Tuning a nanobody against a CheY-like chemotaxis protein

A methionine near the C-terminus of the target, a CheY-like chemotaxis protein from Hyphomicrobiales, nestles among framework and loop side chains of the starting nanobody. All structures and binding effects here are computed rather than measured, and may be mistaken.

Target: MTKDPRQRLKDRRILVIEDEYFLADDLKRVLSSEGAHVIGPTGDRAEAIKLIDRDGFEIAVIDINLHDELAYPLADELERKGIPFVFATGYSRDVIPDRFARVLRWEKPYELRGIVDGLVGLCERSMRGVRRPIAE

Starting nanobody: EVQLQESGGGLVQAGGSLRLSCAASGRTSGIYAMGWFRQAPGKEREFVAEIIWRTGTTYYADSVKGRFTISRDNAKNTVYLQMNSLKPEDTAVYYCAAIIASSLEHPYWGQGTQVTVSS

Co-folded model of the target and the binder:
């Protein structure tokens, strides 16, 4: 097994749902540089639904506002299937539904490296670690 | 919210076996993983075993590999820990844990069940 300490997301399959072409491309490039296999990116709701149904990824990054429509139904479907996700969005959201209050969120403008670091942390937060924070 | 209820703990002789169960109730549709931790007196809570709910993939602490087996029953939202070849150092309170897809950093914990392995 080859290990590259620079590839912190090696072989992770990550779905990106983002409708801004240049941001989606930048996300794909940065995630791929860390070894991830990016599914999508897509900003199309119908394509996103099909990709979620195929279930070929382990975590998703979702922009809440896709073409001026809210993407919460996609997040609901990801939760129903037990697939982890995070939000990368352009607005502060006092209106984030309570059911998603604990979802990690990056508000635009955000550093792409910060999203990568967050995804690395989530991929490493399985229960398998030597120490886990105890919920309080 | 998710509530977890452990059962199956008890007193057993070294070399014996026990099977723990943990049933999840409440908002269970989003379960990403369930697992077991344990805490011996005076020690920190430590990872024992985990099963990824969608795939059935399992992970074990080195100290229990080959002796413990985690399994699941998706229809009952229940995870099991089969503990064989028990040793006195396995004595601990065993806690069920669950994480859901929308809150990976906030695990839910059960109340714990005591396992005591006598020499």
């Amino acid at each position: 097994m080859t290990k590259d300490p620079r590839q912190r997301l090696k072989d992770r399959r990550i779905l990106v749902i983002e409708d801004e072409y240049f941001l989606a491309d930048d996300l794909k490039r940065v995630l791929s540089s860390e070894g991830a296999h990016v599914i999508g990116p897509t900003g199309d709701r119908a394509e996103a639904i099909k990709l979620i149904d195929r279930d070929g990824f382990e975590i998703a990054v979702i922009d809440i506002n896709l073409h001026d429509e809210l993407a919460y139904p996609l997040a609901d479907e990801l939760e129903r299937k037990g697939i982890p996700f995070v939000f990368a969005t352009g607005y502060s959201r006092d209106v984030i539904p309570d059911r998603f209050a604990r979802v990690l969120r990056w508000e635009k403008p955000y550093e792409l490296r910060g999203i990568v670091d967050g995804l690395v942390g989530l991929c490493e937060r399985s229960m398998r670690g030597v120490r886990r924070p105890i919920a309080e | 919210e998710v509530q977890l209820q452990e059962s199956g703990g008890g007193l057993v002789q070294a070399g014996g076996s026990l099977r723990l169960s943990c049933a999840a109730s409440g908002r269970t549709s989003g379960i990403y993983a369930m697992g077991w931790f344990r805490q011996a007196p005076g020690k920190e809570r430590e990872f024992v075993a985990e099963i990824i709910w969608r795939t059935g993939t399992t992970y074990y602490a080195d100290s229990v590999k080959g002796r413990f087996t985690i399994s699941r029953d998706n229809a009952k939202n229940t995870v099991y820990l089969q503990m064989n070849s028990l040793k006195p150092e396995d004595t601990a309170v065993y806690y069920c844990a669950a994480i859901i897809a929308s809150s990976l950093e906030h695990p839910y914990w059960g109340q714990g069940t005591q396992v005591t392995v006598s020499s």

Numbering is sequential along each chain, with no antibody scheme. Mutations are always in the binder, and each contact runs from a binder residue to a target residue. Every variant is made from and compared with the reference, the best design so far.

1. Problem: Pro107, in the binder's CDR3 loop, has no lasting target contact. Does P107F push predicted affinity up or down? Solution: Up, and this becomes the reference. Phe107 lies against target Arg125, Val130 and that methionine, Met127, probably covering nonpolar surface that proline leaves exposed.

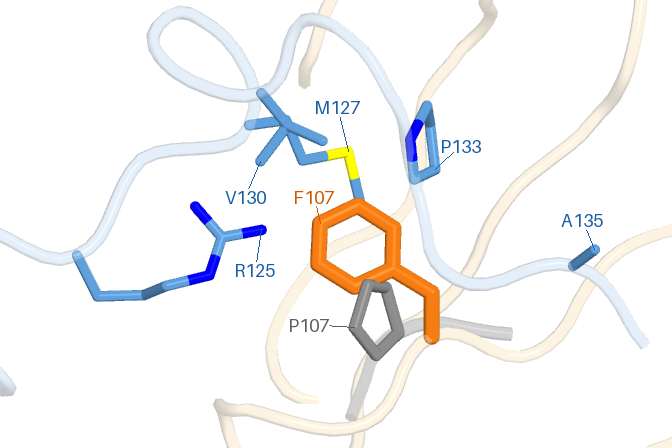
P107F, with the old side chain gray, the new one orange, and target Arg125, Met127 and Val130 blue. Here and below, any dashes link polar atoms that lie close in one sampled model; a bond that most other predictions lack is treated as absent in the text.

2. Problem: Leu104 in CDR3 rests on target Pro84, Leu122 and Arg125. Is the L104E variant expected to bind worse? Solution: Yes, far worse. No reliable binding arrangement emerges, probably because burying a carboxylate in this largely nonpolar patch is costly.

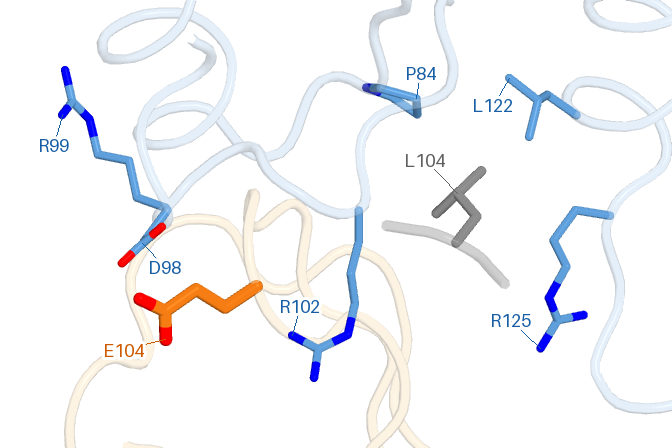
L104E laid onto the earlier pose, near target Pro84, Leu122 and Arg125.

3. Problem: In CDR1, Gly30 grazes target Glu79. In CDR2, Glu50 hydrogen-bonds to Ser126 and Met127, Arg54 pairs with Asp55, and Tyr59 contacts Arg128. What does G30Y/E50P/R54K/Y59I do to predicted binding? Solution: It weakens. Tyr30 gains packing and Lys54 keeps the salt bridge, but Pro50 loses the hydrogen bonds, and framework Phe37 and Phe47 leave Met127. Those losses may matter, though no mutation is isolated.

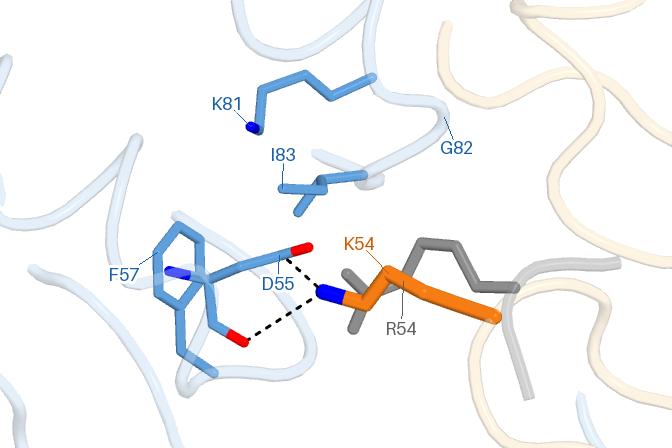
R54K beside target Asp55, Gly82 and Ile83.

4. Problem: Tyr32 in CDR1 leans on target Pro84. Would ordering Y32N give a better predicted binder? Solution: No, a far worse one, with no dependable placement. Aromatic rings stack well on proline, and a small amide presumably cannot substitute here.

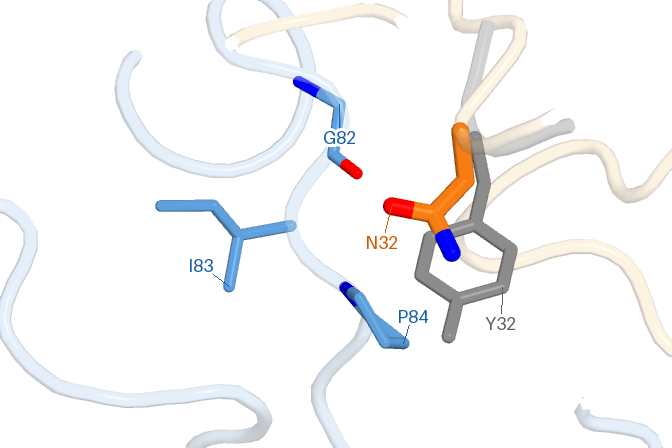
Y32N with target Gly82, Ile83 and Pro84.

5. Problem: Binder Tyr59 contacts Arg128 and Ser103 contacts Arg102, while Ile100 and Glu105 only brush Glu79 and Leu122. Which way does Y59P/I100R/S103D/E105D move predicted affinity? Solution: Up, and all four carry forward. In CDR3, Arg100, Asp103 and Asp105 form salt bridges to target Glu79, Arg102 and Arg125 respectively. Matching charges plausibly helps, but the credit belongs to the set.

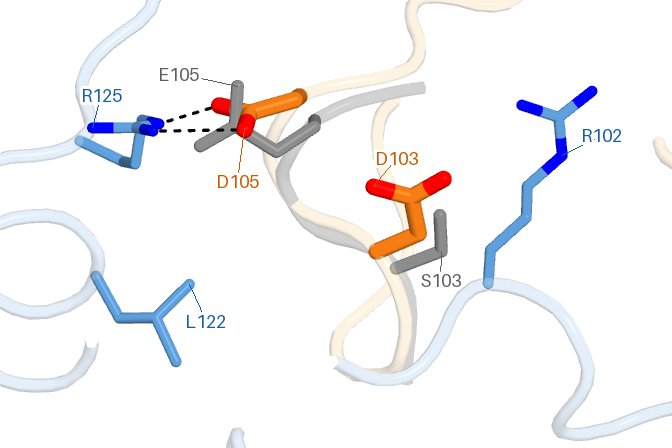
E105D/S103D with target Arg102, Leu122 and Arg125.

6. Problem: Binder Pro59 grazes Arg128, Arg100 pairs with Glu79, His106 contacts Arg102, and Phe107 covers Met127 and Val130. Is P59Y/R100I/H106L/F107P predicted to bind worse? Solution: Yes, much worse. Leu106 still meets Arg102, but Ile100 forms no salt bridge and Pro107 misses Met127. Undoing the helpful phenylalanine probably contributes.

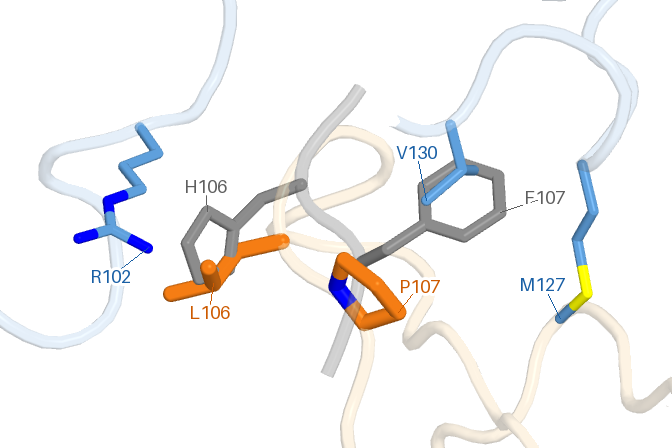
F107P/H106L with target Arg102, Met127 and Val130.

7. Problem: Binder Arg54 pairs with Asp55, hydrogen-bonds to the Phe57 and Lys81 backbone, and lies along Gly82 and Ile83. What consequence does R54N have? Solution: Predicted binding becomes far weaker. Asn54 only skims the surface, apparently lacking the reach and charge to hold this network.

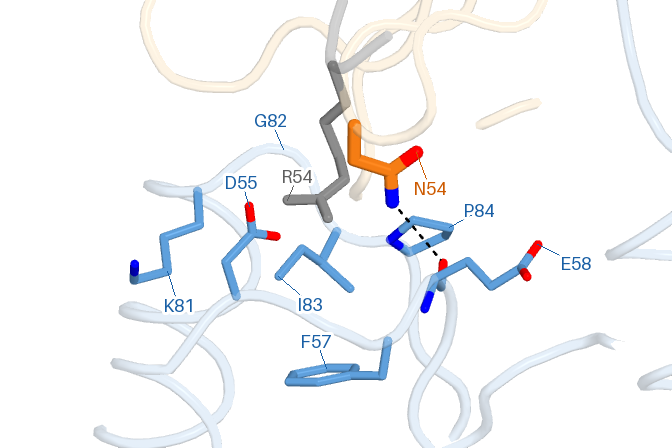
R54N among target Asp55, Phe57, Lys81 and Gly82.

8. Problem: Binder Gly30 brushes Glu79, and Leu104 sits on Pro84, Leu122 and Arg125. Would G30N/L104P be a better binder to order? Solution: No, it is predicted to be worse. Asn30 gains a hydrogen bond to Glu79, while Pro104 misses Pro84 and Ala101 leaves Ile83. Proline may distort CDR3, although the two mutations cannot be separated.

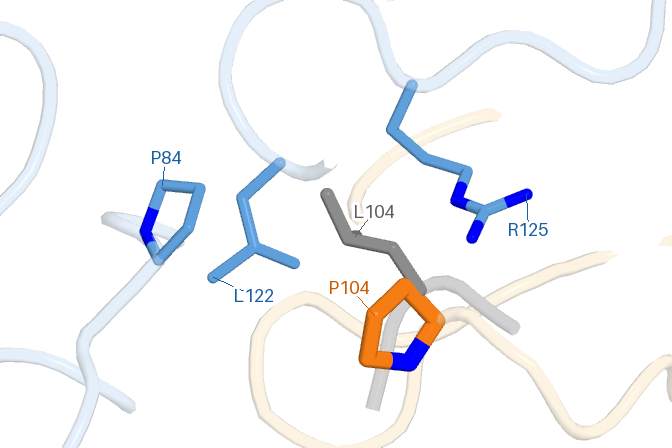
L104P against target Pro84, Leu122 and Arg125.

9. Problem: Binder Glu50 hydrogen-bonds to Ser126 and the backbone of Met127 and Arg128. Does E50L raise or lower computed affinity? Solution: It lowers it sharply. Leu50 makes no stable contact, the binder shifts, and its Phe37 and Phe47 lose Met127. The carboxylate likely anchors this stretch of target.

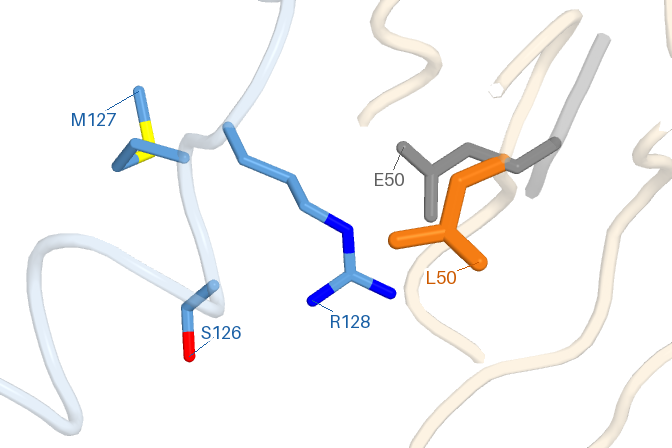
E50L beside target Ser126, Met127 and Arg128.

10. Problem: Binder Arg100 pairs with Glu79, Asp103 and His106 engage Arg102, and Phe107 covers Met127 and Val130. Should we expect R100S/D103S/H106L/F107A to bind worse? Solution: Yes, the prediction is worse. Both serines make backbone hydrogen bonds to target Arg125, which seemingly cannot offset the lost salt bridges and aromatic packing.

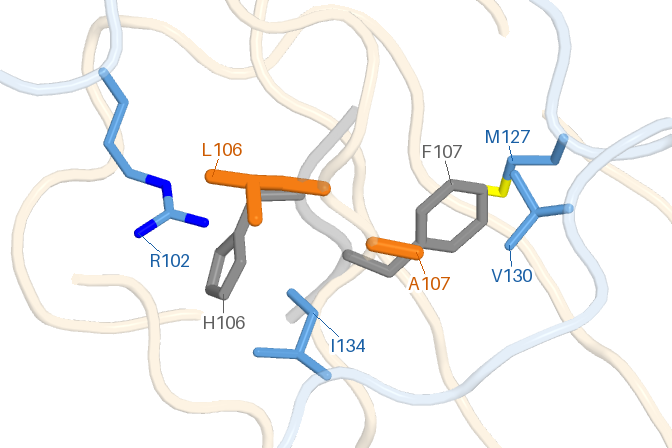
F107A/H106L with target Arg102, Met127 and Val130.

11. Problem: Binder Tyr32 rests on Pro84, and Arg54 holds Asp55 and nearby backbone. How does Y32N/R54T affect modelled binding? Solution: It weakens. Asn32 hydrogen-bonds to the Gly82 backbone and Thr54 touches Ile83, probably poor replacements for the ring and salt bridge. The contacts do not clearly explain why the drop is milder than for Y32N alone on an earlier reference.

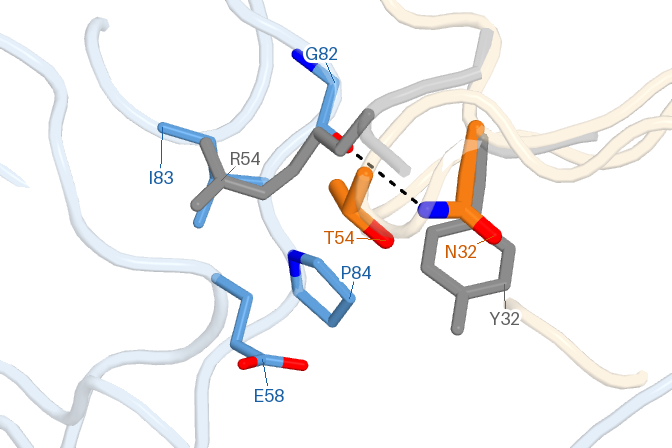
R54T/Y32N near target Gly82, Ile83 and Pro84, with the old binder laid onto the new pose.

12. Problem: In CDR3, Ile99 contacts target Met127, while Ser102 hydrogen-bonds to Glu79 and touches Phe85. Would ordering I99T/S102I give a better binder? Solution: Yes, as predicted, and it becomes the reference. Ile102 lies against Glu79 and Phe85, while Thr99 scarcely reaches Met127. Nonpolar packing on Phe85 may outweigh the lost hydrogen bond, but neither mutation is tested alone.

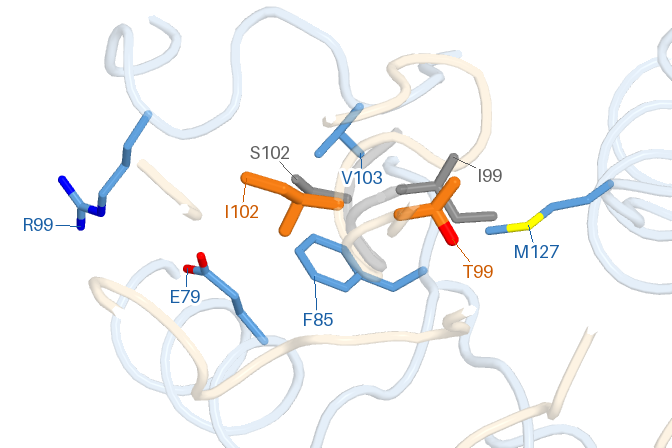
S102I/I99T with target Glu79, Phe85 and Met127.

13. Problem: Binder Arg54 pairs with Asp55, Ala97 contacts Met127, Thr99 grazes it, and Leu104 meets Leu122 and Arg125. Does R54S/A97R/T99Y/L104K send predicted affinity up or down? Solution: Far down, leaving no trustworthy pose. Losing Arg54, crowding target Met127 and putting charge on a nonpolar patch could each contribute.

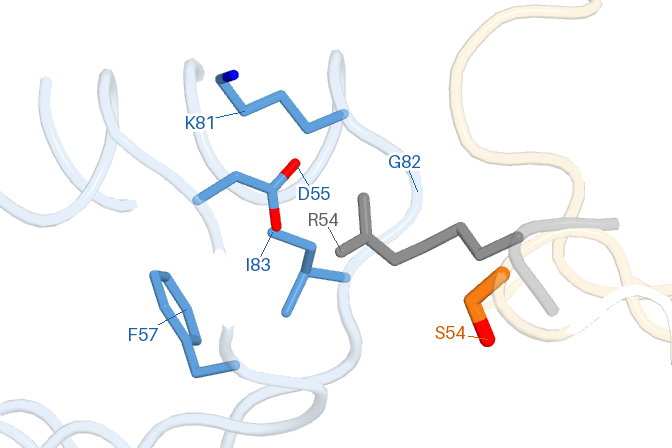
R54S laid onto the earlier pose, near target Asp55, Phe57 and Lys81.

14. Problem: Ala98 in CDR3 hardly reaches target Met127. Is A98I predicted to bind worse? Solution: No, about equally, and the reference stays. Ile98 remains peripheral. Binder Arg100 loses its salt bridge to Glu79, suggesting that this pairing is dispensable.

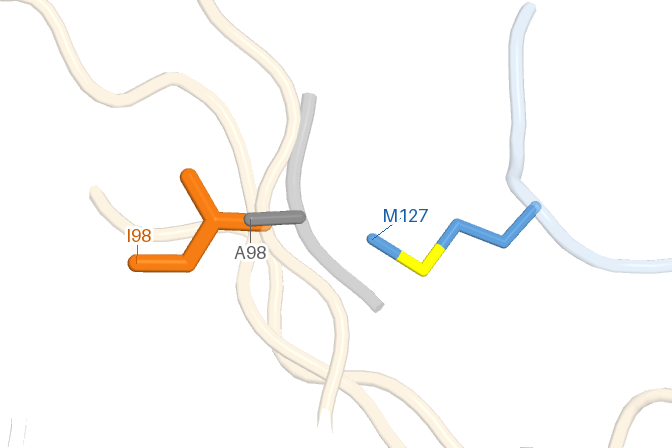
A98I near target Met127.

15. Problem: Binder Arg54 bridges to Asp55 and bonds to the Phe57 and Lys81 backbone. What follows from R54L? Solution: Predicted binding becomes weaker. Leu54 contacts Glu58 and Ile83, but packing apparently makes up for only part of the polar network.

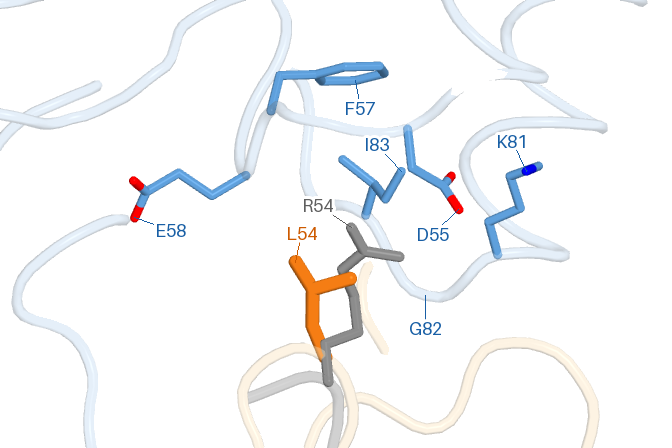
R54L with target Asp55, Glu58 and Ile83.

16. Problem: Binder Ile102 touches Glu79 and Phe85, and Asp103 pairs with Arg102. Would I102W/D103Y buy a better predicted binder? Solution: No, a worse one. Trp102 additionally reaches target Phe100 and Val103, but Tyr103 gives up the salt bridge and Tyr32 leaves Pro84. The added bulk may disturb neighbouring contacts.

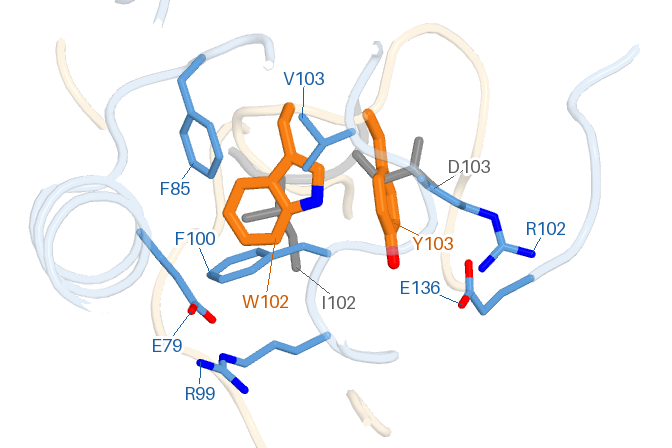
I102W/D103Y with target Glu79, Phe85, Phe100 and Arg102.

17. Problem: Binder Glu50 hydrogen-bonds to Ser126 and Met127, and His106 to Arg102. In your view, does E50Q/H106W push affinity up or down? Solution: Steeply down in the prediction, with no credible pose. E50L makes the lost carboxylate a suspect, though tryptophan's bulk could also interfere.

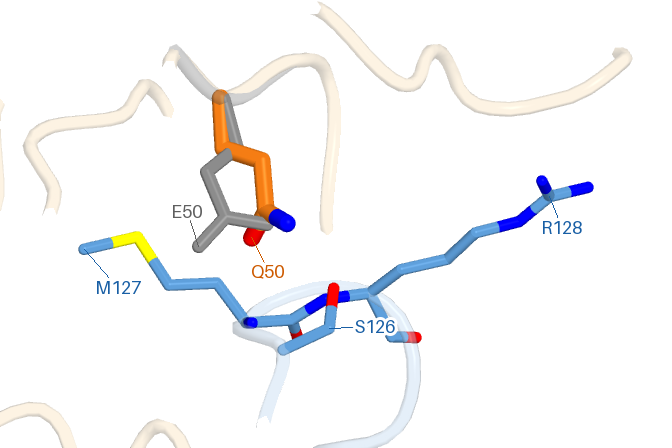
E50Q laid onto the earlier pose, near target Ser126, Met127 and Arg128.

18. Problem: Binder His106 hydrogen-bonds to Arg102. Is H106S expected to bind worse? Solution: No, about equally, so the reference stays. Ser106 makes the same bond, suggesting that the ring is unnecessary.

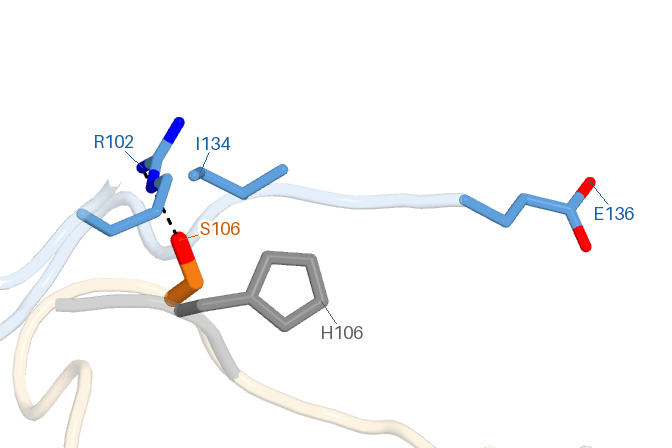
H106S with target Arg102, Ile134 and Glu136.

The best design is variant 12, which carries Y59P/I99T/I100R/S102I/S103D/E105D/P107F. It is predicted to bind far better than the start, with moderate confidence in the modelled interface.

Final nanobody: EVQLQESGGGLVQAGGSLRLSCAASGRTSGIYAMGWFRQAPGKEREFVAEIIWRTGTTPYADSVKGRFTISRDNAKNTVYLQMNSLKPEDTAVYYCAATRAIDLDHFYWGQGTQVTVSS

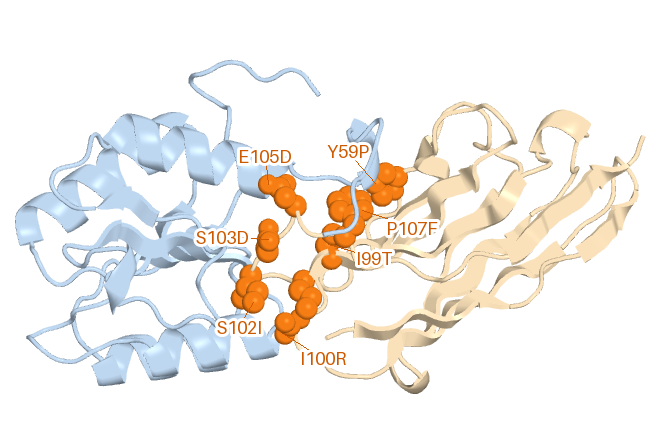
The final complex, with the target pale blue, the binder pale orange, and side chains that differ from the start as orange spheres.

What does this target want? The predictions favor enclosing its Met127 with binder Phe37, Phe47, Ala97 and Phe107, while Glu50 hydrogen-bonds to the same stretch. They favor Arg54 for reaching target Asp55 and nearby backbone, the Tyr32 ring on Pro84, and nonpolar Leu104 against Leu122. Binder Asp103 and Asp105 facing target arginines, and Ile102 on Phe85, are also favored, though only as parts of combined changes.

Binder position 98 tolerates isoleucine and 106 tolerates serine. The predictions discourage removing the carboxylate at 50, shortening or neutralizing 54, dropping the rings at 32 or 107, placing charge or proline at 104, and putting large aromatics at 102 and 103 together.